User: A proline sits in a loop of my target, 2-oxo-4-hydroxy-4-carboxy-5-ureidoimidazoline decarboxylase from the Terrabacteria group, its rigid ring flanked by charged and polar neighbours. What does this site want from a 77-residue minibinder?

Target: MPPTLEELFEGSTPLARRLAREGPYSSQHALIDRARVLVDALTEEEKIATLNAHPRIGEDPHRMSVRSRAEQGQEDALPELARLNAEYEDRFGFRFVVFVNRRPKSEIAAVLRQRLNRTRAEELEAGLRAIVDIAEDRSRG

Starting binder: MSERERIEEYYRALYRLIAELRGISEEEAERIVEEASENEDSFEALLEELIREAEAAGDAEALRAARRAYWRFRYGN

Here is the predicted structure of the unmutated complex.
């Protein structure tokens, strides 16, 4: 049973609502293709609301257990991610979103540090692209 | 909501899901989760299994819960 639009896109976000109005779609692939186009048509306020629906990277509940933290060797990255998320949001006015794709949190922290040096326009585009990439991955599995 | 509270809520939902899908107590579900939590691979395997179990049961609410637990783990969000 395929995921709903709200499951793919973290709720009834502006992007999800626009996609719902244009449905139905012939396939999940067609839906994702349309989402990639629609992100460019959103107003800035809609883009920000769509980004802010995603939880912050590093709020992974498994990595906060005592046993899990000890085994993974990633515990030092979690406090750094929290600081970097706050800095990103302060600088750009929206949440950092990245398609993690099983990468360790230390690698994601390095990505976030690099992206702090980019323009707001670049980051708005990168975040929305990541949202669709995450939705695409959710649709296949 | 504090980070600790979010983690507690996640695990309570996970125990309830397992108990319902497998017809066991939440106390036994907690032991299953604790054992799986020894490493990421076993925890991920448990979550994937729960998705398959919910699909096989045809239980849409359980399937949504299992998917959300997995996506929270896999994507960090």
């Amino acid at each position: 049973m395929p995921p709903t639009l709200e499951e793919l896109f973290e709720g009834s976000t502006p992007l999800a609502r626009r996609l719902a109005r244009e449905g139905p779609y012939s396939s999940q692939h067609a839906l994702i293709d349309r989402a990639r186009v629609l992100v460019d048509a959103l107003t800035e306020e809609e883009k920000i609301a769509t980004l802010n629906a995603h939880p912050r990277i590093g709020e992974d509940p498994h990595r906060m257990s005592v046993r899990s933290r000890a085994e993974q060797g990633q515990e030092d990255a979690l406090p750094e991610l929290a600081r970097l998320n706050a800095e990103y949001e302060d600088r750009f006015g929206f949440r950092f979103v990245v398609f993690v794709n099983r990468r360790p949190k230390s690698e994601i922290a390095a990505v976030l540090r690099q992206r702090l040096n980019r323009t707001r326009a670049e980051e708005l585009e990168a975040g929305l692209r990541a949202i669709v990439d995450i939705a695409e991955d959710r649709s296949r599995g | 909501m504090s980070e600790r509270e979010r983690i507690e809520e996640y695990y309570r939902a996970l125990y309830r899901l397992i108990a319902e899908l497998r017809g066991i107590s939440e106390e036994e579900a907690e032991r299953i989760v604790e054992e799986a939590s020894e490493n990421e691979d076993s925890f991920e395997a448990l979550l994937e299994e729960l998705i398959r179990e919910a699909e096989a049961a045809g239980d849409a609410e359980a399937l949504r819960a299992a998917r959300r637990a997995y996506w929270r783990f896999r994507y960090g969000n």

Expert: We can compare each binder mutant with the reference, the best design so far. All structures and binding effects here are computed, not measured. The starting binder has no reliable placement on the target.

User: What does Y11N+E48L+R64L do?

Expert: It is predicted to be damaging. These substitutions in helices 1, 3 and 4 leave the binder's placement uncertain, so no contacts explain the decline.

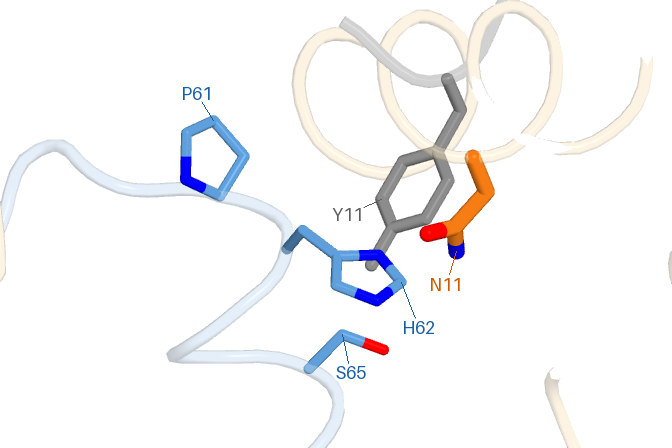
Y11N near target Pro61, His62 and Ser65, with the old side chain gray, the new one orange and target residues blue. Here and below, any dashes link polar atoms that lie close in one sampled model; a bond that most other predictions lack is treated as absent in the text.

User: And E38R+E40Y+W71Y?

Expert: Predicted affinity is lower. The binder loses acids in helices 2 and 3 and changes an aromatic ring in helix 4, but without a dependable pose the cause is unclear.

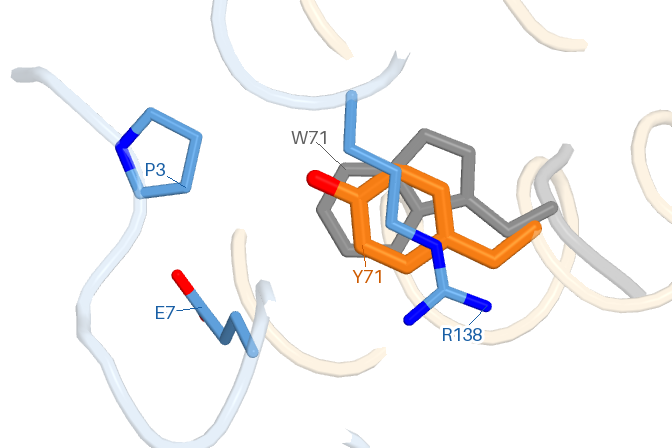
W71Y with target Pro3, Glu7 and Arg138.

User: What about E44R?

Expert: This charge reversal in helix 3 is predicted to be tolerated, with about the same outcome and still no settled pose. The start remains the reference.

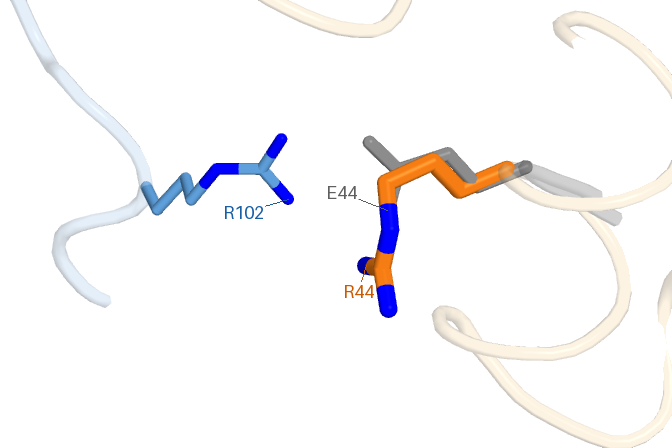
E44R with target Arg102.

User: What does W71Y do alone?

Expert: By the model, this mutant is far more likely to bind, and it becomes the reference. A defined pose appears, with binder Tyr71 lying against target Glu7 and Arg138. The smaller, more polar ring may suit that charged surface better than tryptophan. Its benefit was apparently masked earlier by E38R, E40Y or both.

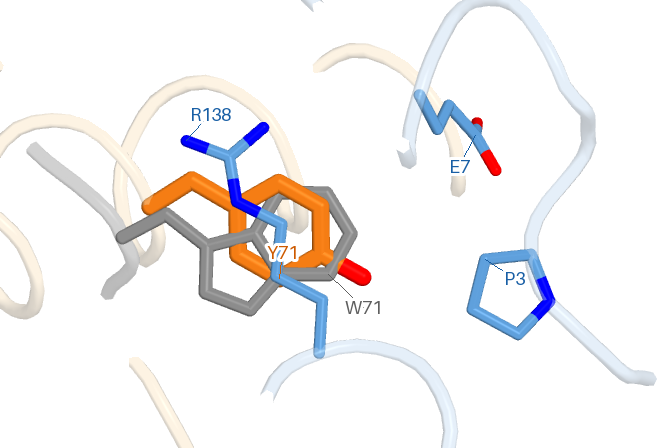
W71Y beside target Pro3, Glu7 and Arg138.

User: How does L14A fare?

Expert: It is predicted to be severely damaging. Neither side chain at this helix 1 position makes a lasting target contact. Yet binder Arg6 loses its salt bridge to target Glu59, binder Arg72 leaves target Pro61, and binder Asn77 loses its hydrogen bond to the target's Val98 backbone. The leucine probably supports the fold that positions them.

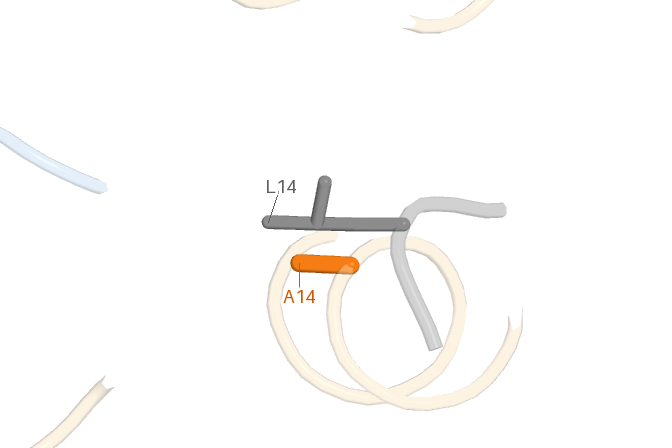
L14A, with no target residue close enough to draw.

User: What about Y10F+R68K+F73I?

Expert: Predicted affinity is higher, making this the reference. Binder Phe10 rests on target Pro61 as the tyrosine did, and position 68 still has no regular partner. Binder Ile73 reaches target Pro61 and His62, where phenylalanine met only His62.

Binder Tyr11 gains hydrogen bonds to the target backbone at Pro61 and Arg63, although binder Glu3 and Ile7 leave target Met64, and binder Glu40 loses a salt bridge to target Arg63. A closer fit around the proline may explain the gain, but no substitution can be credited alone.

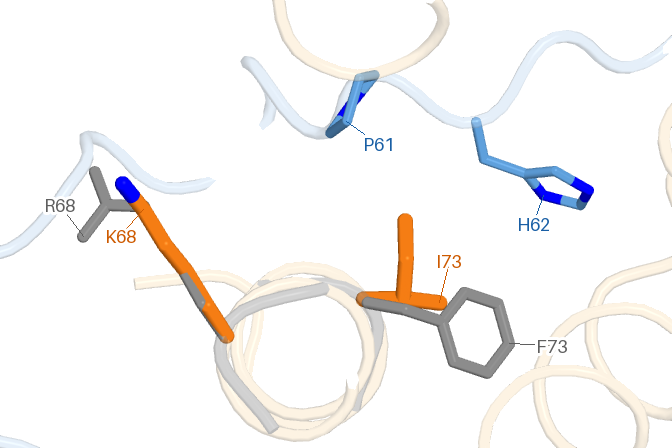
F73I and R68K with target Pro61 and His62.

User: And I18V+I51V+A65V?

Expert: The combination is predicted to be advantageous and is carried forward as the reference. These positions in helices 1, 3 and 4 make no sustained target contact before or after. However, binder Glu38 now lies against target Met64 and hydrogen bonds to the side chain and backbone of target Ser65. Repacking within the binder may bring it into place.

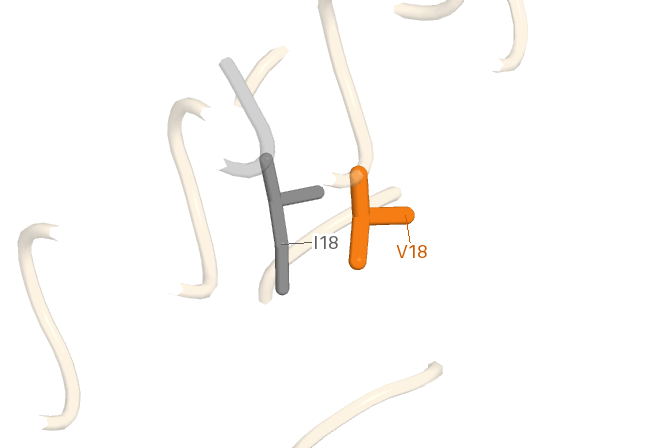
I18V, with no target residue near enough to show.

User: What happens with Y11Q+E55L+R72G?

Expert: Predicted affinity is much lower, and the pose shifts. In the reference, binder Tyr11 lies against target Pro61 and Arg63 and bonds to their backbone. Binder Arg72 rests on target Pro55 and Pro61 and bonds to the Glu59 backbone. Glutamine and glycine only graze the loop, while binder position 55 brushes target Met1 either way. Losing both holds on the loop is the likely cause.

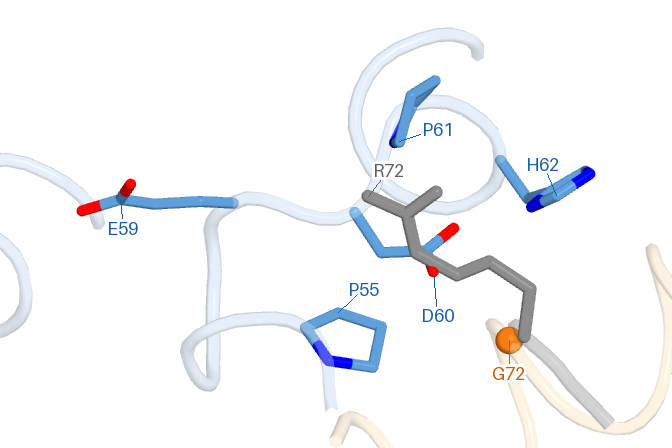
R72G with target Pro55, Glu59, Asp60, Pro61 and His62.

User: How about E38F+R64L+Y71L?

Expert: The model makes it far less likely to bind, and its placement becomes uncertain. Phenylalanine cannot reproduce binder Glu38's side-chain hydrogen bonds to target Ser65 and Ser68, and leucine removes the ring beside target Glu7 and Arg138. Either could matter more than replacing binder Arg64, which only skims target Glu7.

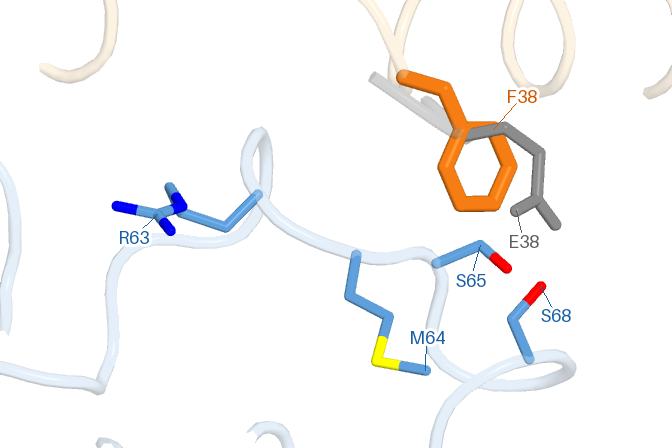
E38F with target Arg63, Met64, Ser65 and Ser68.

User: And E40L+A60Q+R64N?

Expert: These are predicted to be highly damaging together. Binder Glu40, despite sitting near the like-charged target Asp60, hydrogen bonds to target Gln74 and forms a salt bridge with target Lys105. Leucine instead settles against target His62, and binder Glu38 loses target Met64 and Ser65. Binder positions 60 and 64 keep their contacts with target Met1 and Glu7, so the missing acid is the main suspect.

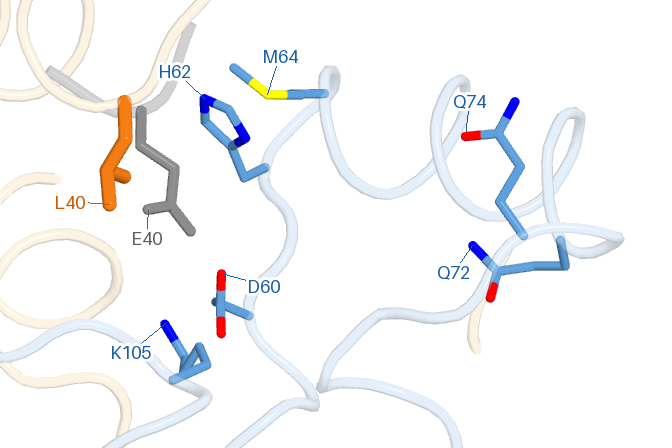
E40L with target Asp60, His62, Met64, Gln72, Gln74 and Lys105.

User: What does R67E+Y71E+R72Y do?

Expert: Predicted affinity is far lower, with no trustworthy pose. In the reference, binder Arg67 forms a salt bridge with target Glu7, bonds to the Met1 backbone and leans on Pro3. Acids at binder positions 67 and 71 would probably repel that glutamate, while the arginine holding the proline loop also goes. Their separate costs are unknown.

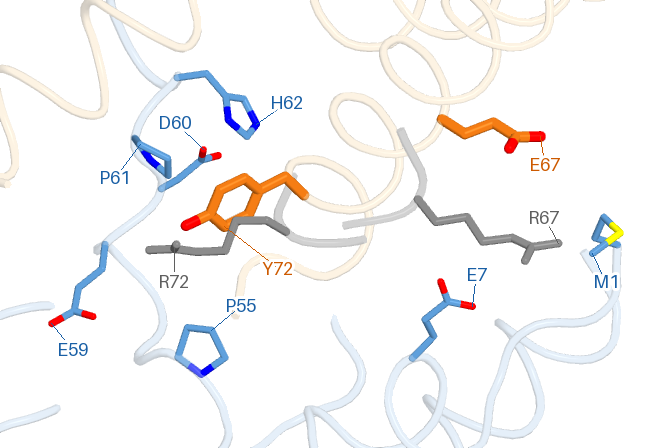
R72Y and R67E with target Met1, Glu7, Pro55 and Glu59 through His62.

User: And R72E alone?

Expert: It is predicted to be damaging. Glutamate only brushes target Asp60 and Pro61, giving up the arginine's contact with target Pro55 and its bond to the Glu59 backbone. Binder Tyr11 loses its backbone bonds to the loop too. A shorter, negative side chain seems ill suited to this acidic stretch.

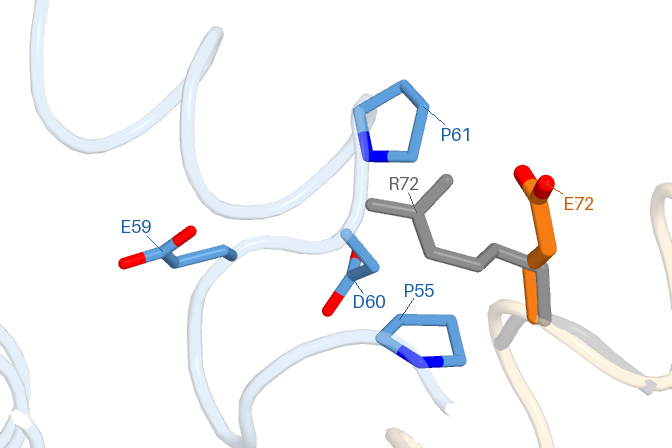
R72E with target Pro55, Glu59, Asp60 and Pro61.

User: What about Y75H?

Expert: This mutant is less likely to bind, by the model. Binder Tyr75, in helix 4, nestles among target Phe99, Ile134, Asp137 and Arg138 and hydrogen bonds to Asp137. Histidine makes only glancing contact with target Ile57, Val100 and Lys105, though binder Asn77 picks up target Val100 and Ile134. The smaller ring probably cannot both fill the space and reach the aspartate.

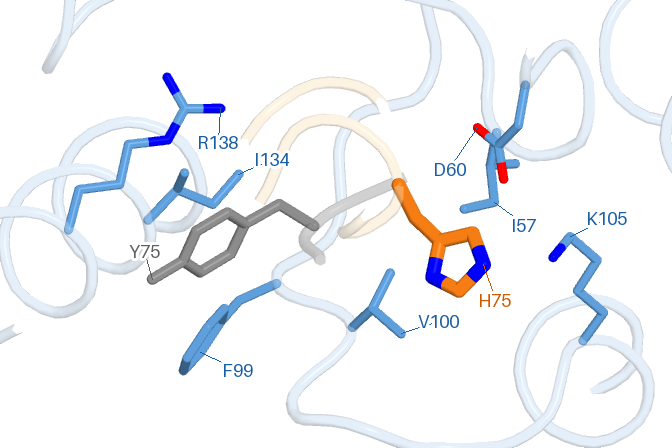
Y75H with target Ile57, Asp60, Phe99, Val100, Lys105, Ile134 and Arg138.

User: How does R72K fare?

Expert: Predicted affinity is lower. Lysine keeps the charge and still lies on target Pro61, but loses target Pro55 and the Glu59 backbone bond. Binder Glu38 and Glu40 also lose their backbone bonds to target Gln72. Positive charge alone seems insufficient, suggesting that arginine's reach and flat, hydrogen-bonding tip matter.

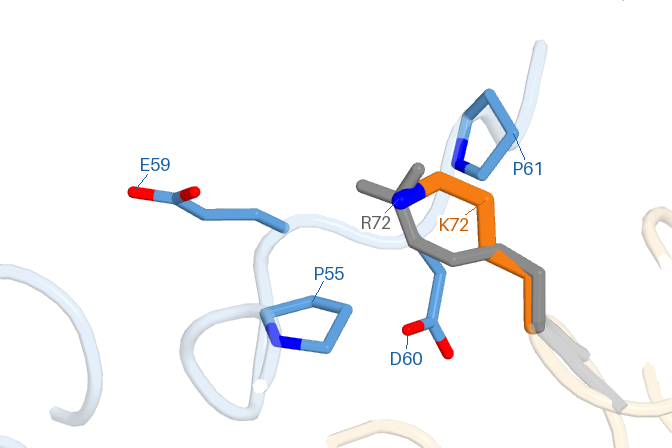
R72K beside target Pro55, Glu59, Asp60 and Pro61.

User: What about E38K+E40A+E55K?

Expert: A large drop in affinity is predicted. Binder Lys38 and Ala40 keep no lasting contacts, abandoning the network with target Ser65, Ser68, Gln72, Gln74 and Lys105. Binder Tyr11 and Tyr15 also lose hold of target Arg63. Position 55 merely trades a faint touch on target Met1 for one on Gly141, so the other two acids probably account for most of the loss.

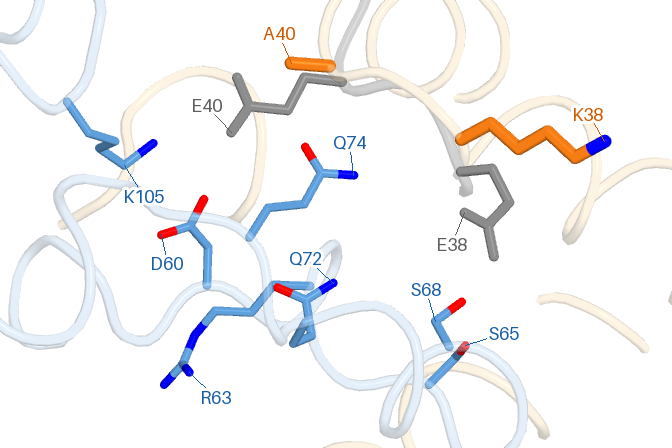
E38K and E40A with target Asp60, Arg63, Ser65, Ser68, Gln72, Gln74 and Lys105.

User: And E44Y+E55A+Y71D?

Expert: By the model, it is much less likely to bind and cannot be placed reliably. It removes binder Glu44's salt bridge with target Arg102 and swaps the ring at binder position 71 for a short acid near target Glu7. Both are plausible causes, whereas binder Glu55 has little contact to lose.

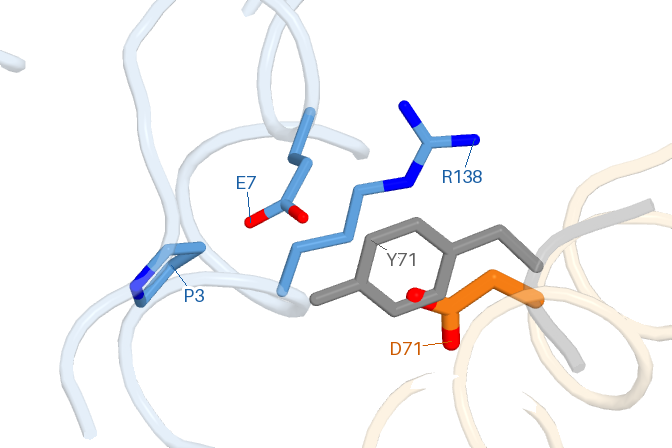
Y71D with target Pro3, Glu7 and Arg138.

User: What does E8P+Y11I+R74Q do?

Expert: It is predicted to be strongly damaging, leaving the pose unresolved. Binder Glu8 only grazes target Arg63, but proline could distort helix 1. Isoleucine lacks binder Tyr11's hydrogen-bonding hydroxyl. Glutamine gives up binder Arg74's salt bridge to target Asp137, although it also removes a like charge beside target Arg102. These effects cannot be separated.

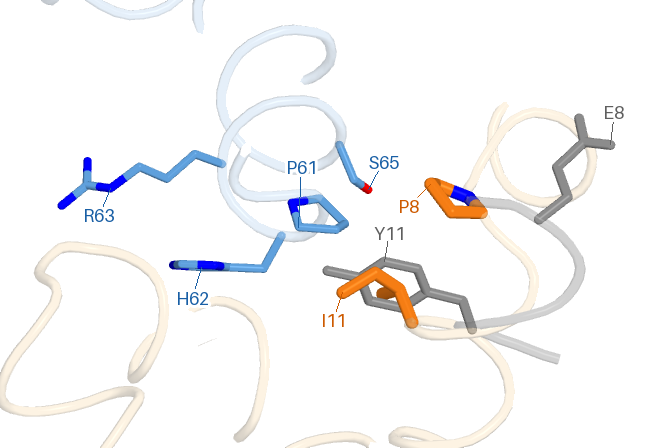
Y11I and E8P with target Pro61, His62, Arg63 and Ser65.

User: Which design comes out best overall?

Expert: The one carrying Y10F+I18V+I51V+A65V+R68K+W71Y+F73I. Its predicted affinity is far higher than the start's, and its modelled interface is confident.

Final binder: MSERERIEEFYRALYRLVAELRGISEEEAERIVEEASENEDSFEALLEELVREAEAAGDAEALRVARKAYYRIRYGN

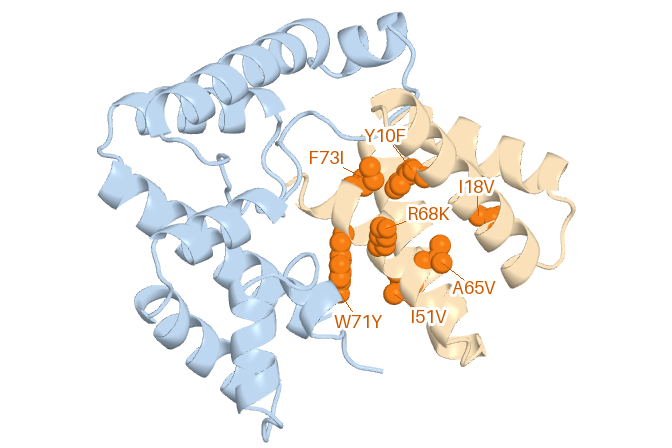
The whole final complex, with the target pale blue, the binder pale orange and side chains that differ from the start as orange spheres.

User: So what does this target want?

Expert: The predictions favor surrounding target Pro61 with the binder's nonpolar Ile7, Phe10 and Ile73, while binder Tyr11 and Arg72 hydrogen bond to the loop's backbone. They also favor binder tyrosines at 71, against target Glu7 and Arg138, and at 75, among target Phe99, Ile134 and Asp137. Single substitutions support the choices at 71, 72 and 75 most directly.

With less certainty, they favor binder acids at 38 for the target's serines, at 40 for its Gln74 and Lys105, and at 44 for its Arg102, plus binder arginines at 67 and 74 for target Glu7 and Asp137.

In the binder, they argue against tryptophan at 71, lysine or glutamate at 72, histidine at 75 and stripping the acids from 38 and 40. They also argue against shrinking Leu14 to alanine, since a residue away from the target may still hold the interface in shape.